The target was a bacterial phage tail assembly protein.

Target sequence: MLQVTRLDSRTFEVRVDGPPPTTHTVHLAPEYHRKLTGGRASEETLITRSFEFLLVRESNTSILRDFDLQVIGQYFPEYENEILERLG

Starting binder sequence: SEEEIEGLKDLLRKAASQGIMKPVKKGVKRLLQAGVSGEEILEIVISSMKEDDEEFVEEVKEEIKELQ

Folding the sequences together gives this model.
């Protein structure tokens, strides 16, 4: 199970069930959200789909505990193209 | 490119500071492929770690050795 909770205007907490469960602090600039979604999906939806992308590829224990969402594309160059397809 | 390398170094610093080995190994692989020396990579990891962890450092050394 994957839970996304907003902490403030730019910060979210993502909880991923285990074993072991992990919690991640995810920062999302409004400009990056708009770049990826064009406003067609919520921030929470973008983050959920991004964690689904990550969890197909690695365990939750291997995901950074504190990161800007845009960092994903630096590890996985295909991220931005694939996330667009998952959103639309 | 030099911008791509600096971005990869920043990610390596973040991963090492959080003590999560798999992102560190990904950063090691990408930086070696970009021509960054194993010695520089190891210095970045060690300088970014928040605690002394000899097993962590040894695992990074082994990864660098295996990929060269």
């Amino acid at each position: 199970m994957l839970q996304v909770t907003r902490l403030d205007s730019r910060t979210f907490e993502v909880r991923v069930d285990g074993p072991p469960p992990t919690t991640h602090t995810v920062h999302l600039a409004p400009e990056y959200h708009r770049k990826l979604t064009g406003g067609r999906a919520s921030e929470e939806t973008l983050i959920t789909r991004s964690f689904e992308f990550l969890l197909v590829r690695e365990s939750n224990t291997s995901i950074l505990r504190d990161f800007d969402l845009q960092v994903i594309g630096q590890y996985f160059p295909e991220y931005e193209n694939e996330i667009l397809e998952r959103l639309g | 490119s030099e911008e791509e390398i600096e971005g990869l170094k920043d990610l390596l610093r973040k991963a090492a500071s959080q003590g999560i080995m798999k992102p560190v190994k990904k950063g090691v692989k990408r930086l070696l492929q970009a021509g960054v020396s194993g010695e520089e990579i190891l210095e970045i990891v060690i300088s970014s770690m928040k605690e002394d962890d000899e097993e962590f450092v040894e695992e990074v050394k082994e990864e660098i050795k295996e990929l060269q």

All structures and outcomes described here come from computed predictions, and no affinity was measured.

## Round 1: L11V and Q18K

Both edits fell in the binder's first helix. Leu11 lay against the target's Val71, Gln74 and Tyr75, while Gln18 touched the target's Leu64 and hydrogen-bonded to the backbone of Arg65 and Asp66. With L11V and Q18K introduced, predicted affinity fell sharply, and the starting design remained the baseline. The variant could not be placed reliably on the target. Lysine lacks glutamine's ability to both donate and accept side-chain hydrogen bonds, a possible cause, though this round could not separate the edits.

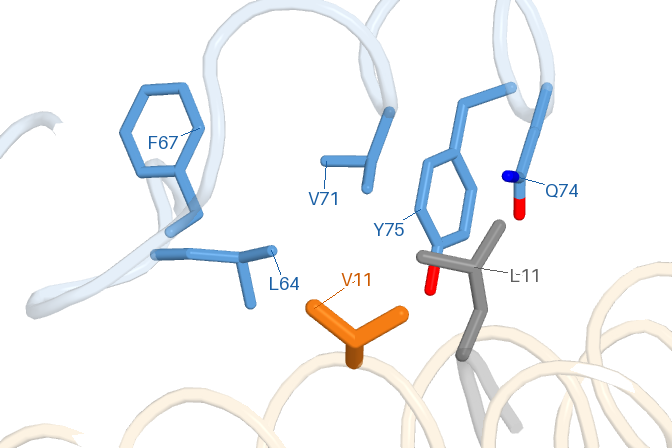
L11V near target Val71, Gln74 and Tyr75, with the old side chain gray, the new one orange and the target's residues blue. These views use one predicted model apiece and draw its polar contacts as dashes; the text goes by what most predictions agree on, which may be fewer bonds.

## Round 2: A15M and Q18D

Q18D altered the same glutamine, and A15M enlarged a nearby binder residue that grazed the target's Leu64 and Tyr75. According to the model, the pair likely weakened binding greatly, and it was dropped. No dependable binding arrangement emerged. Aspartate is shorter than glutamine and cannot donate a side-chain hydrogen bond, while methionine may have crowded a space suited to alanine.

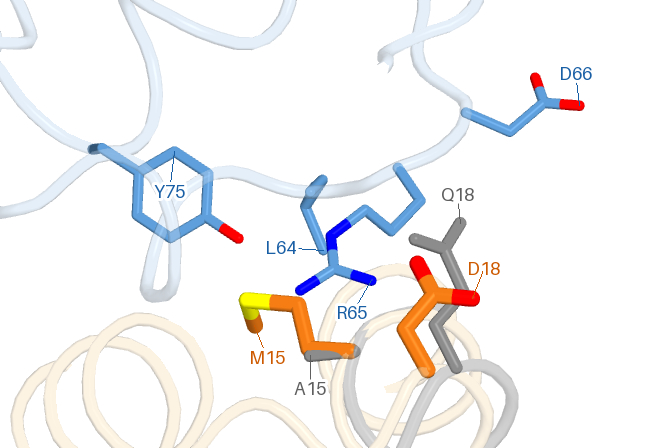
Q18D and A15M with target Leu64, Arg65, Asp66 and Tyr75.

## Round 3: K14I

Lys14, on the binder's first helix, only brushed the target's Leu64. The K14I variant's predicted affinity stayed roughly level with the baseline, and the edit was not kept. Isoleucine made fuller contact with Leu64, but the binder's Pro23 lost touch with the target's Ser62. A small hydrophobic gain may have been offset by that loss.

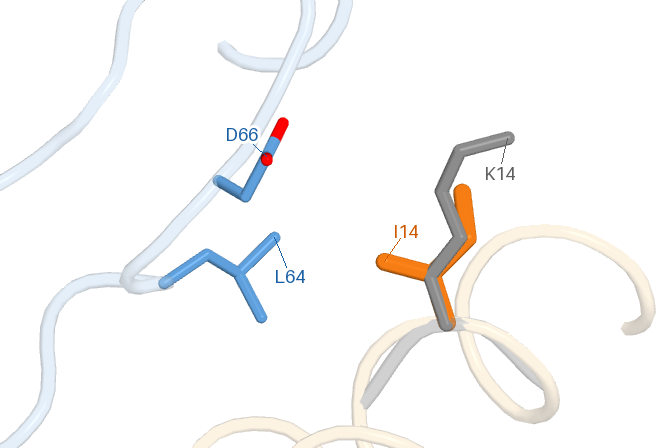
K14I beside target Leu64 and Asp66.

## Round 4: P23E and R30I

In the binder's second helix, Pro23 rested against the target's Ser62, Leu64 and Tyr75, and its backbone hydrogen-bonded to Tyr75. Arg30 bonded to the backbone of the target's Gln74. Carrying P23E and R30I, the binder was predicted to bind far less readily, so the baseline stood. Its position on the target became uncertain. Glutamate put a charge where a compact ring had met largely nonpolar neighbors, and isoleucine could not replace arginine's hydrogen bond; either might have been responsible.

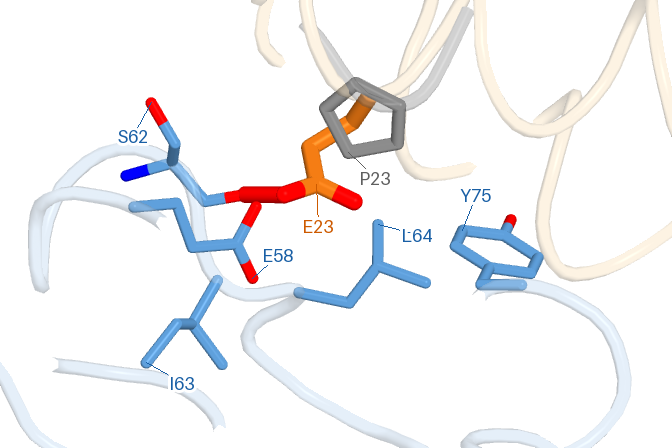
P23E among target Ser62, Leu64 and Tyr75.

## Round 5: K14L and K26I

Two binder lysines were replaced: Lys14, at the edge of the target's Leu64, and Lys26, which lay along the target's Tyr75 from the second helix. With K14L and K26I adopted, the target was predicted to be held more tightly, and this became the baseline. Leu14 settled against Leu64 and Ile26 retained the Tyr75 contact, although the binder's Pro23 lost its Ser62 contact and its hydrogen bond to Tyr75. Uncharged, greasy side chains plausibly covered these hydrophobic residues better than lysines did, but neither edit could be credited alone.

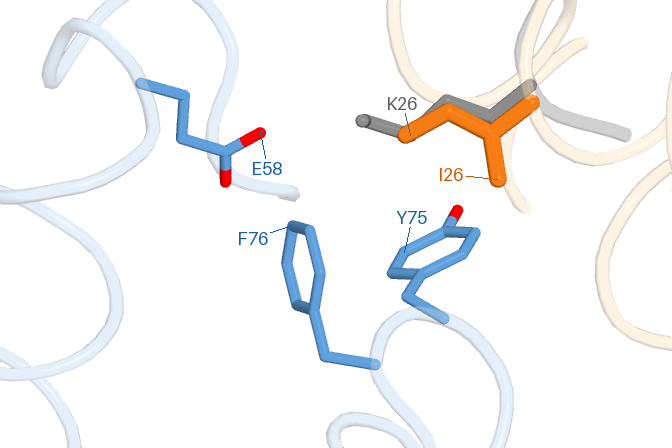
K26I with target Glu58, Tyr75 and Phe76.

## Round 6: L11V

This edit, now made alone, shortened the binder's Leu11, which touched the target's Val71, Gln74 and Tyr75. When the binder carried L11V, its computed affinity rose, and the edit joined the baseline. Valine kept Gln74 and Tyr75 but gave up Val71. Elsewhere, the binder's Ile26 reached the target's Phe76, and its Arg30 bonded to the backbone of Tyr75. The smaller residue may have let the second helix seat better. This cast suspicion on Q18K in round 1, although the background had since changed.

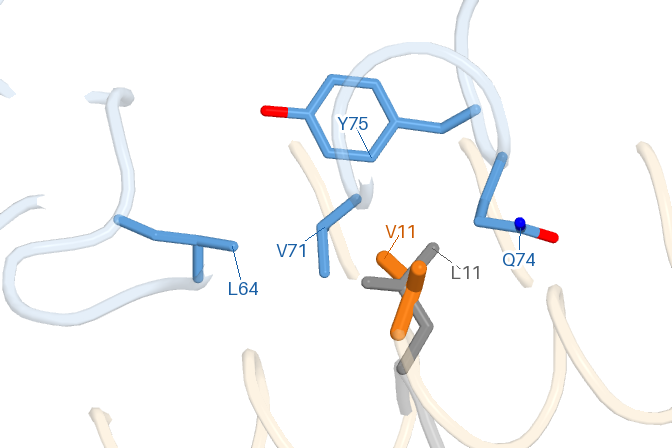
L11V facing target Leu64, Val71, Gln74 and Tyr75.

## Round 7: Q18L and I20K

The binder's Gln18 still bonded to the target's backbone at Arg65 and Asp66. Ile20, in the loop between the first two binder helices, nestled against the target's Ser62, Leu64 and Arg65. With Q18L and I20K introduced, modelled affinity dropped steeply, and both were discarded. The prediction settled on no clear complex. Leucine could not make glutamine's hydrogen bonds, and lysine brought a positive charge toward Arg65, so each edit offered a possible explanation.

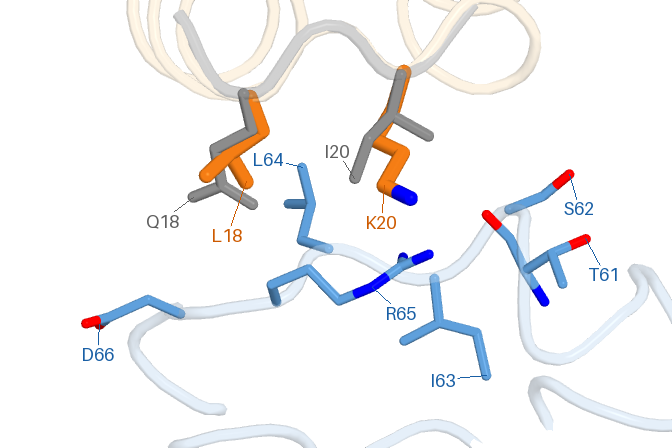
I20K and Q18L, overlaid on the earlier design's pose, with target Ser62, Leu64, Arg65 and Asp66.

## Round 8: I20Y and I26L

Two binder isoleucines changed: Ile20, against the target's Ser62, Leu64 and Arg65, and Ile26, against its Tyr75 and Phe76. The model suggested that I20Y with I26L greatly diminished binding, and the baseline was unchanged. Tyr20 retained only Arg65, and Leu26 only Tyr75. New contacts from the binder's Leu8 to Tyr75 and from its Lys22 to the target's Thr61, including a hydrogen bond, did not compensate. Side-chain shape probably mattered at one or both sites, since even an isomer of isoleucine did not reproduce its contacts in this variant.

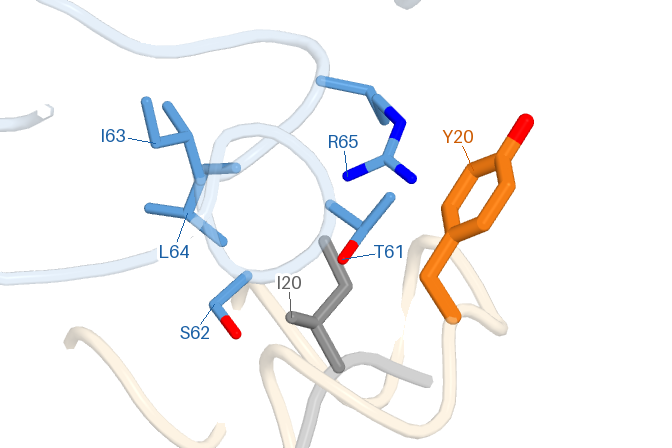
I20Y near target Ser62, Leu64 and Arg65.

## Round 9: I26P and R30M

On the binder's second helix, Ile26 covered the target's Tyr75 and Phe76, while Arg30 bonded to the Tyr75 backbone and leaned on Pro77. The double variant's predicted affinity sank far below the baseline, and it was set aside. It had no well-defined placement. Proline lacks the backbone NH that sustains a helix and may have distorted this one, while methionine removed arginine's polar tip.

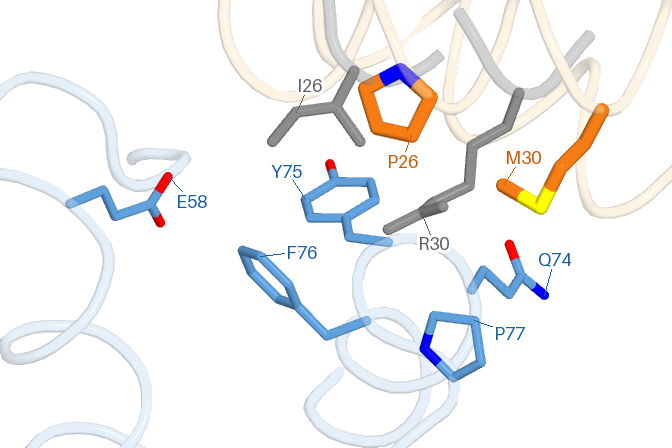
R30M and I26P with target Gln74, Tyr75, Phe76 and Pro77.

## Round 10: G7D and I20K

Gly7, early in the binder's first helix, just skimmed the target's Gln74, and the loop residue Ile20 met the target's Ser62, Leu64 and Arg65. Bearing G7D and I20K, the binder was expected to bind much less readily, and neither edit was kept. Again no trustworthy complex was found. The recurrence with a different partner edit suggested that lysine suited position 20 poorly, though Asp7 may also have contributed.

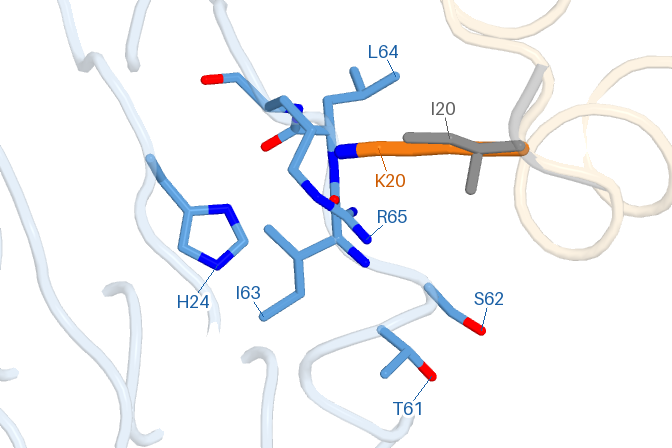
I20K, superimposed on the earlier design's pose, beside target Ser62, Leu64 and Arg65.

## Round 11: K22R

Lys22, near the start of the binder's second helix, touched the target's Ser62. With K22R in place, the target was predicted to be held about as tightly as before, so lysine stayed. Arginine preserved that contact and added a salt bridge to the target's Glu58 and a hydrogen bond to the backbone of its Arg57. Such polar bonds often only replace interactions with water, which may explain why they brought no clear gain.

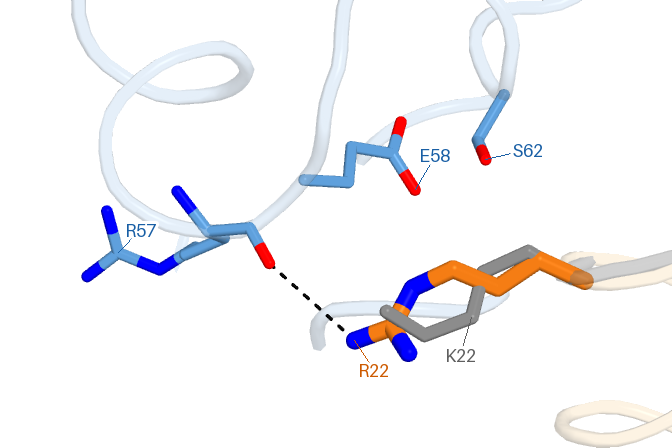
K22R with target Arg57, Glu58 and Ser62.

## Round 12: V11M and L14N

In the binder's first helix, Val11 contacted the target's Gln74 and Tyr75, and Leu14 its Leu64. When the binder carried V11M and L14N, its predicted affinity fell, and the pair was dropped. Met11 kept valine's partners, but Asn14 only grazed the target's Leu64, Asp66 and Phe67. The binder's Arg30 lost its bond to Tyr75, while its Lys22 gained contacts with the target's Arg57 and Glu58. Poorer hydrophobic cover at position 14, renewed bulk at position 11, or both could have accounted for the decline.

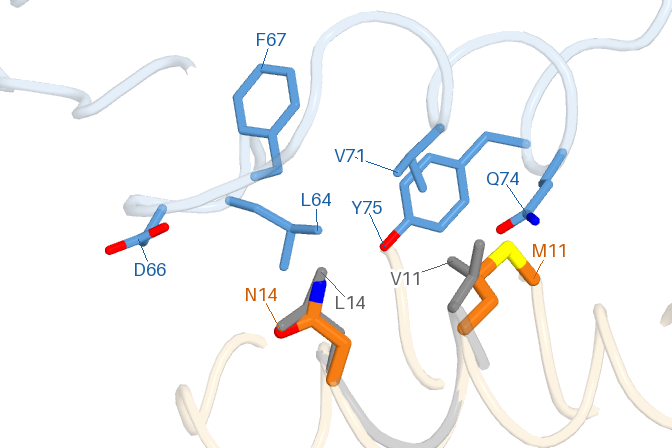
V11M and L14N with target Leu64, Asp66, Phe67, Gln74 and Tyr75.

## Round 13: D10E and A34L

Neither Asp10 in the binder's first helix nor Ala34 in its second had a lasting contact with the target. With D10E and A34L introduced, predicted affinity rose, giving a new baseline. Glu10 lightly touched the target's Gln74, Leu34 stayed clear of the interface, and the binder's Leu14 gained contact with the target's Val71. These small changes did not fully explain the result. Glutamate favors helices more than aspartate does, so an indirect effect on the binder's shape was possible.

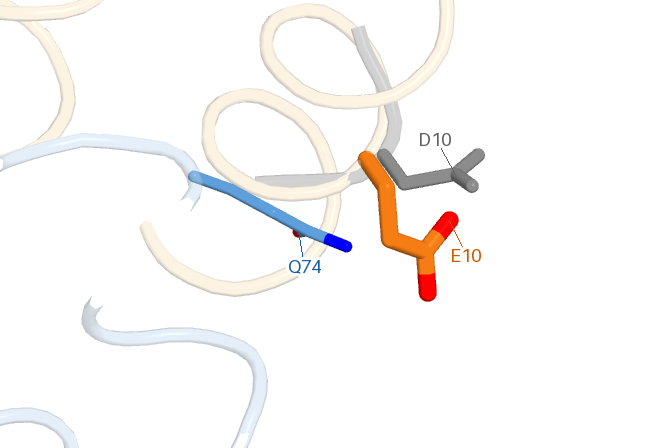
D10E near target Gln74.

## Round 14: G19Q and K22R

The binder's loop residue Gly19 made no persistent target contact, and its Lys22 lay against the target's Ser62. By the model's account, G19Q with K22R likely reduced binding, and the baseline was retained. Gln19 found no partner, while Arg22 again formed a salt bridge with the target's Glu58. The binder's Leu14 traded the target's Val71 for Phe67, its Val11 gained Val71, and its Pro23 gained Leu64. Because K22R alone had been neutral on an earlier baseline, G19Q was the likelier cause: glycine permits backbone turns that other residues resist.

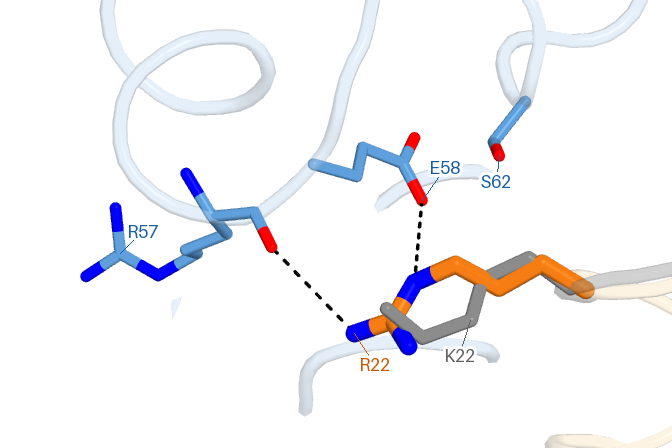
K22R alongside target Arg57, Glu58 and Ser62.

## Round 15: L8H and R30K

Leu8, in the binder's first helix, brushed the target's Gln74, and the binder's Arg30 now simply rested on the target's Pro77. The affinity computed for L8H with R30K sank far below the baseline, and the variant was discarded. His8 still skimmed Gln74, and Lys30 made only slight contact with Pro77. Lysine lacks arginine's broad, flat tip, and histidine may have disturbed the binder's own packing, but the contacts alone hardly explained so large a drop.

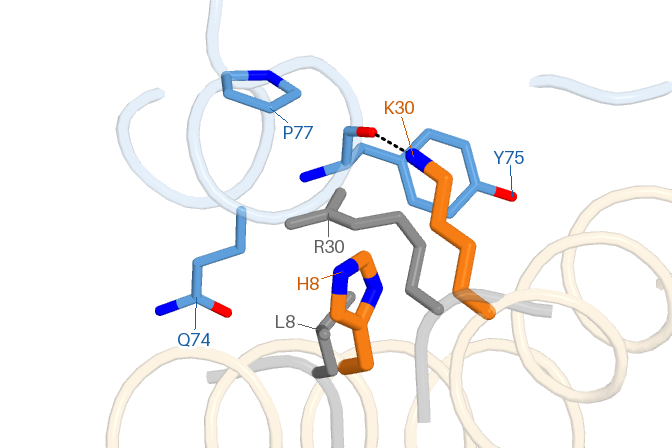
R30K and L8H with target Gln74, Tyr75 and Pro77.

## Round 16: L8A and L14F

The binder's Leu8 had only its glancing contact with the target's Gln74, whereas Leu14 spanned the target's Leu64 and Val71. Given L8A and L14F, the binder was predicted to bind far less readily, and the baseline held. No convincing docked arrangement remained. Phenylalanine may have been too bulky for leucine's site, or alanine may have removed support within the binder.

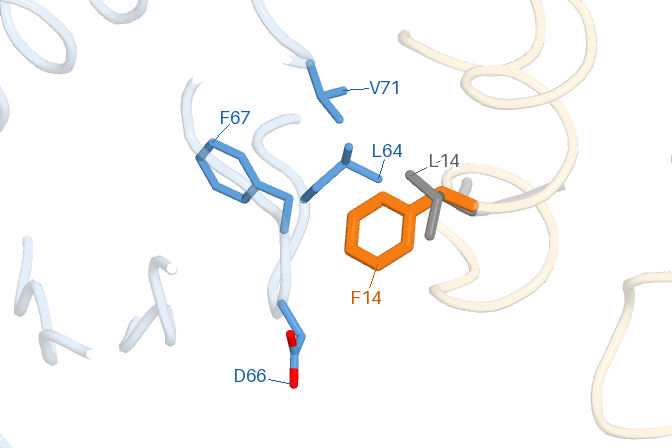
L14F, laid over the earlier design's pose, with target Leu64, Asp66, Phe67 and Val71.

## The final design

The best design came from round 13 and carried D10E, L11V, K14L, K26I and A34L. It was predicted to bind far better than the starting design, with a confidently modelled interface.

Final binder sequence: SEEEIEGLKEVLRLAASQGIMKPVKIGVKRLLQLGVSGEEILEIVISSMKEDDEEFVEEVKEEIKELQ

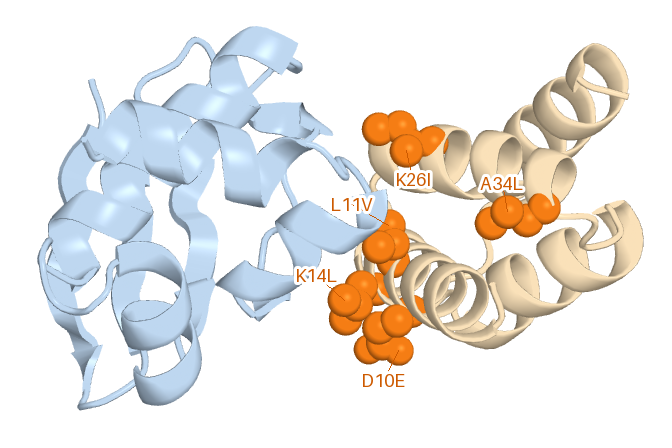
The final complex, with the target pale blue, the binder pale orange and the side chains that differ from the start as orange spheres.

## What the target asks of a binder

The predictions favored medium-sized aliphatic side chains over the target's hydrophobic patch: binder Val11 against Gln74 and Tyr75, Leu14 against Leu64 and Val71, and Ile26 against Tyr75 and Phe76. At the target's loop, they favored Ile20 against Ser62, Leu64 and Arg65, beside a Gln18 able to hydrogen-bond to the backbone of Arg65 and Asp66. Binder Arg30 covered the target's Pro77, while position 22, by the target's Ser62, tolerated lysine or arginine without a clear reward for an added salt bridge.

The predictions disfavored every variant that replaced the binder's Leu8, Gln18, Ile20 or Arg30. They also argued against glutamine for Gly19, glutamate for Pro23, asparagine or phenylalanine at 14, and leucine or proline at 26. All these warnings came from paired edits, so the blame on any single residue remains an inference.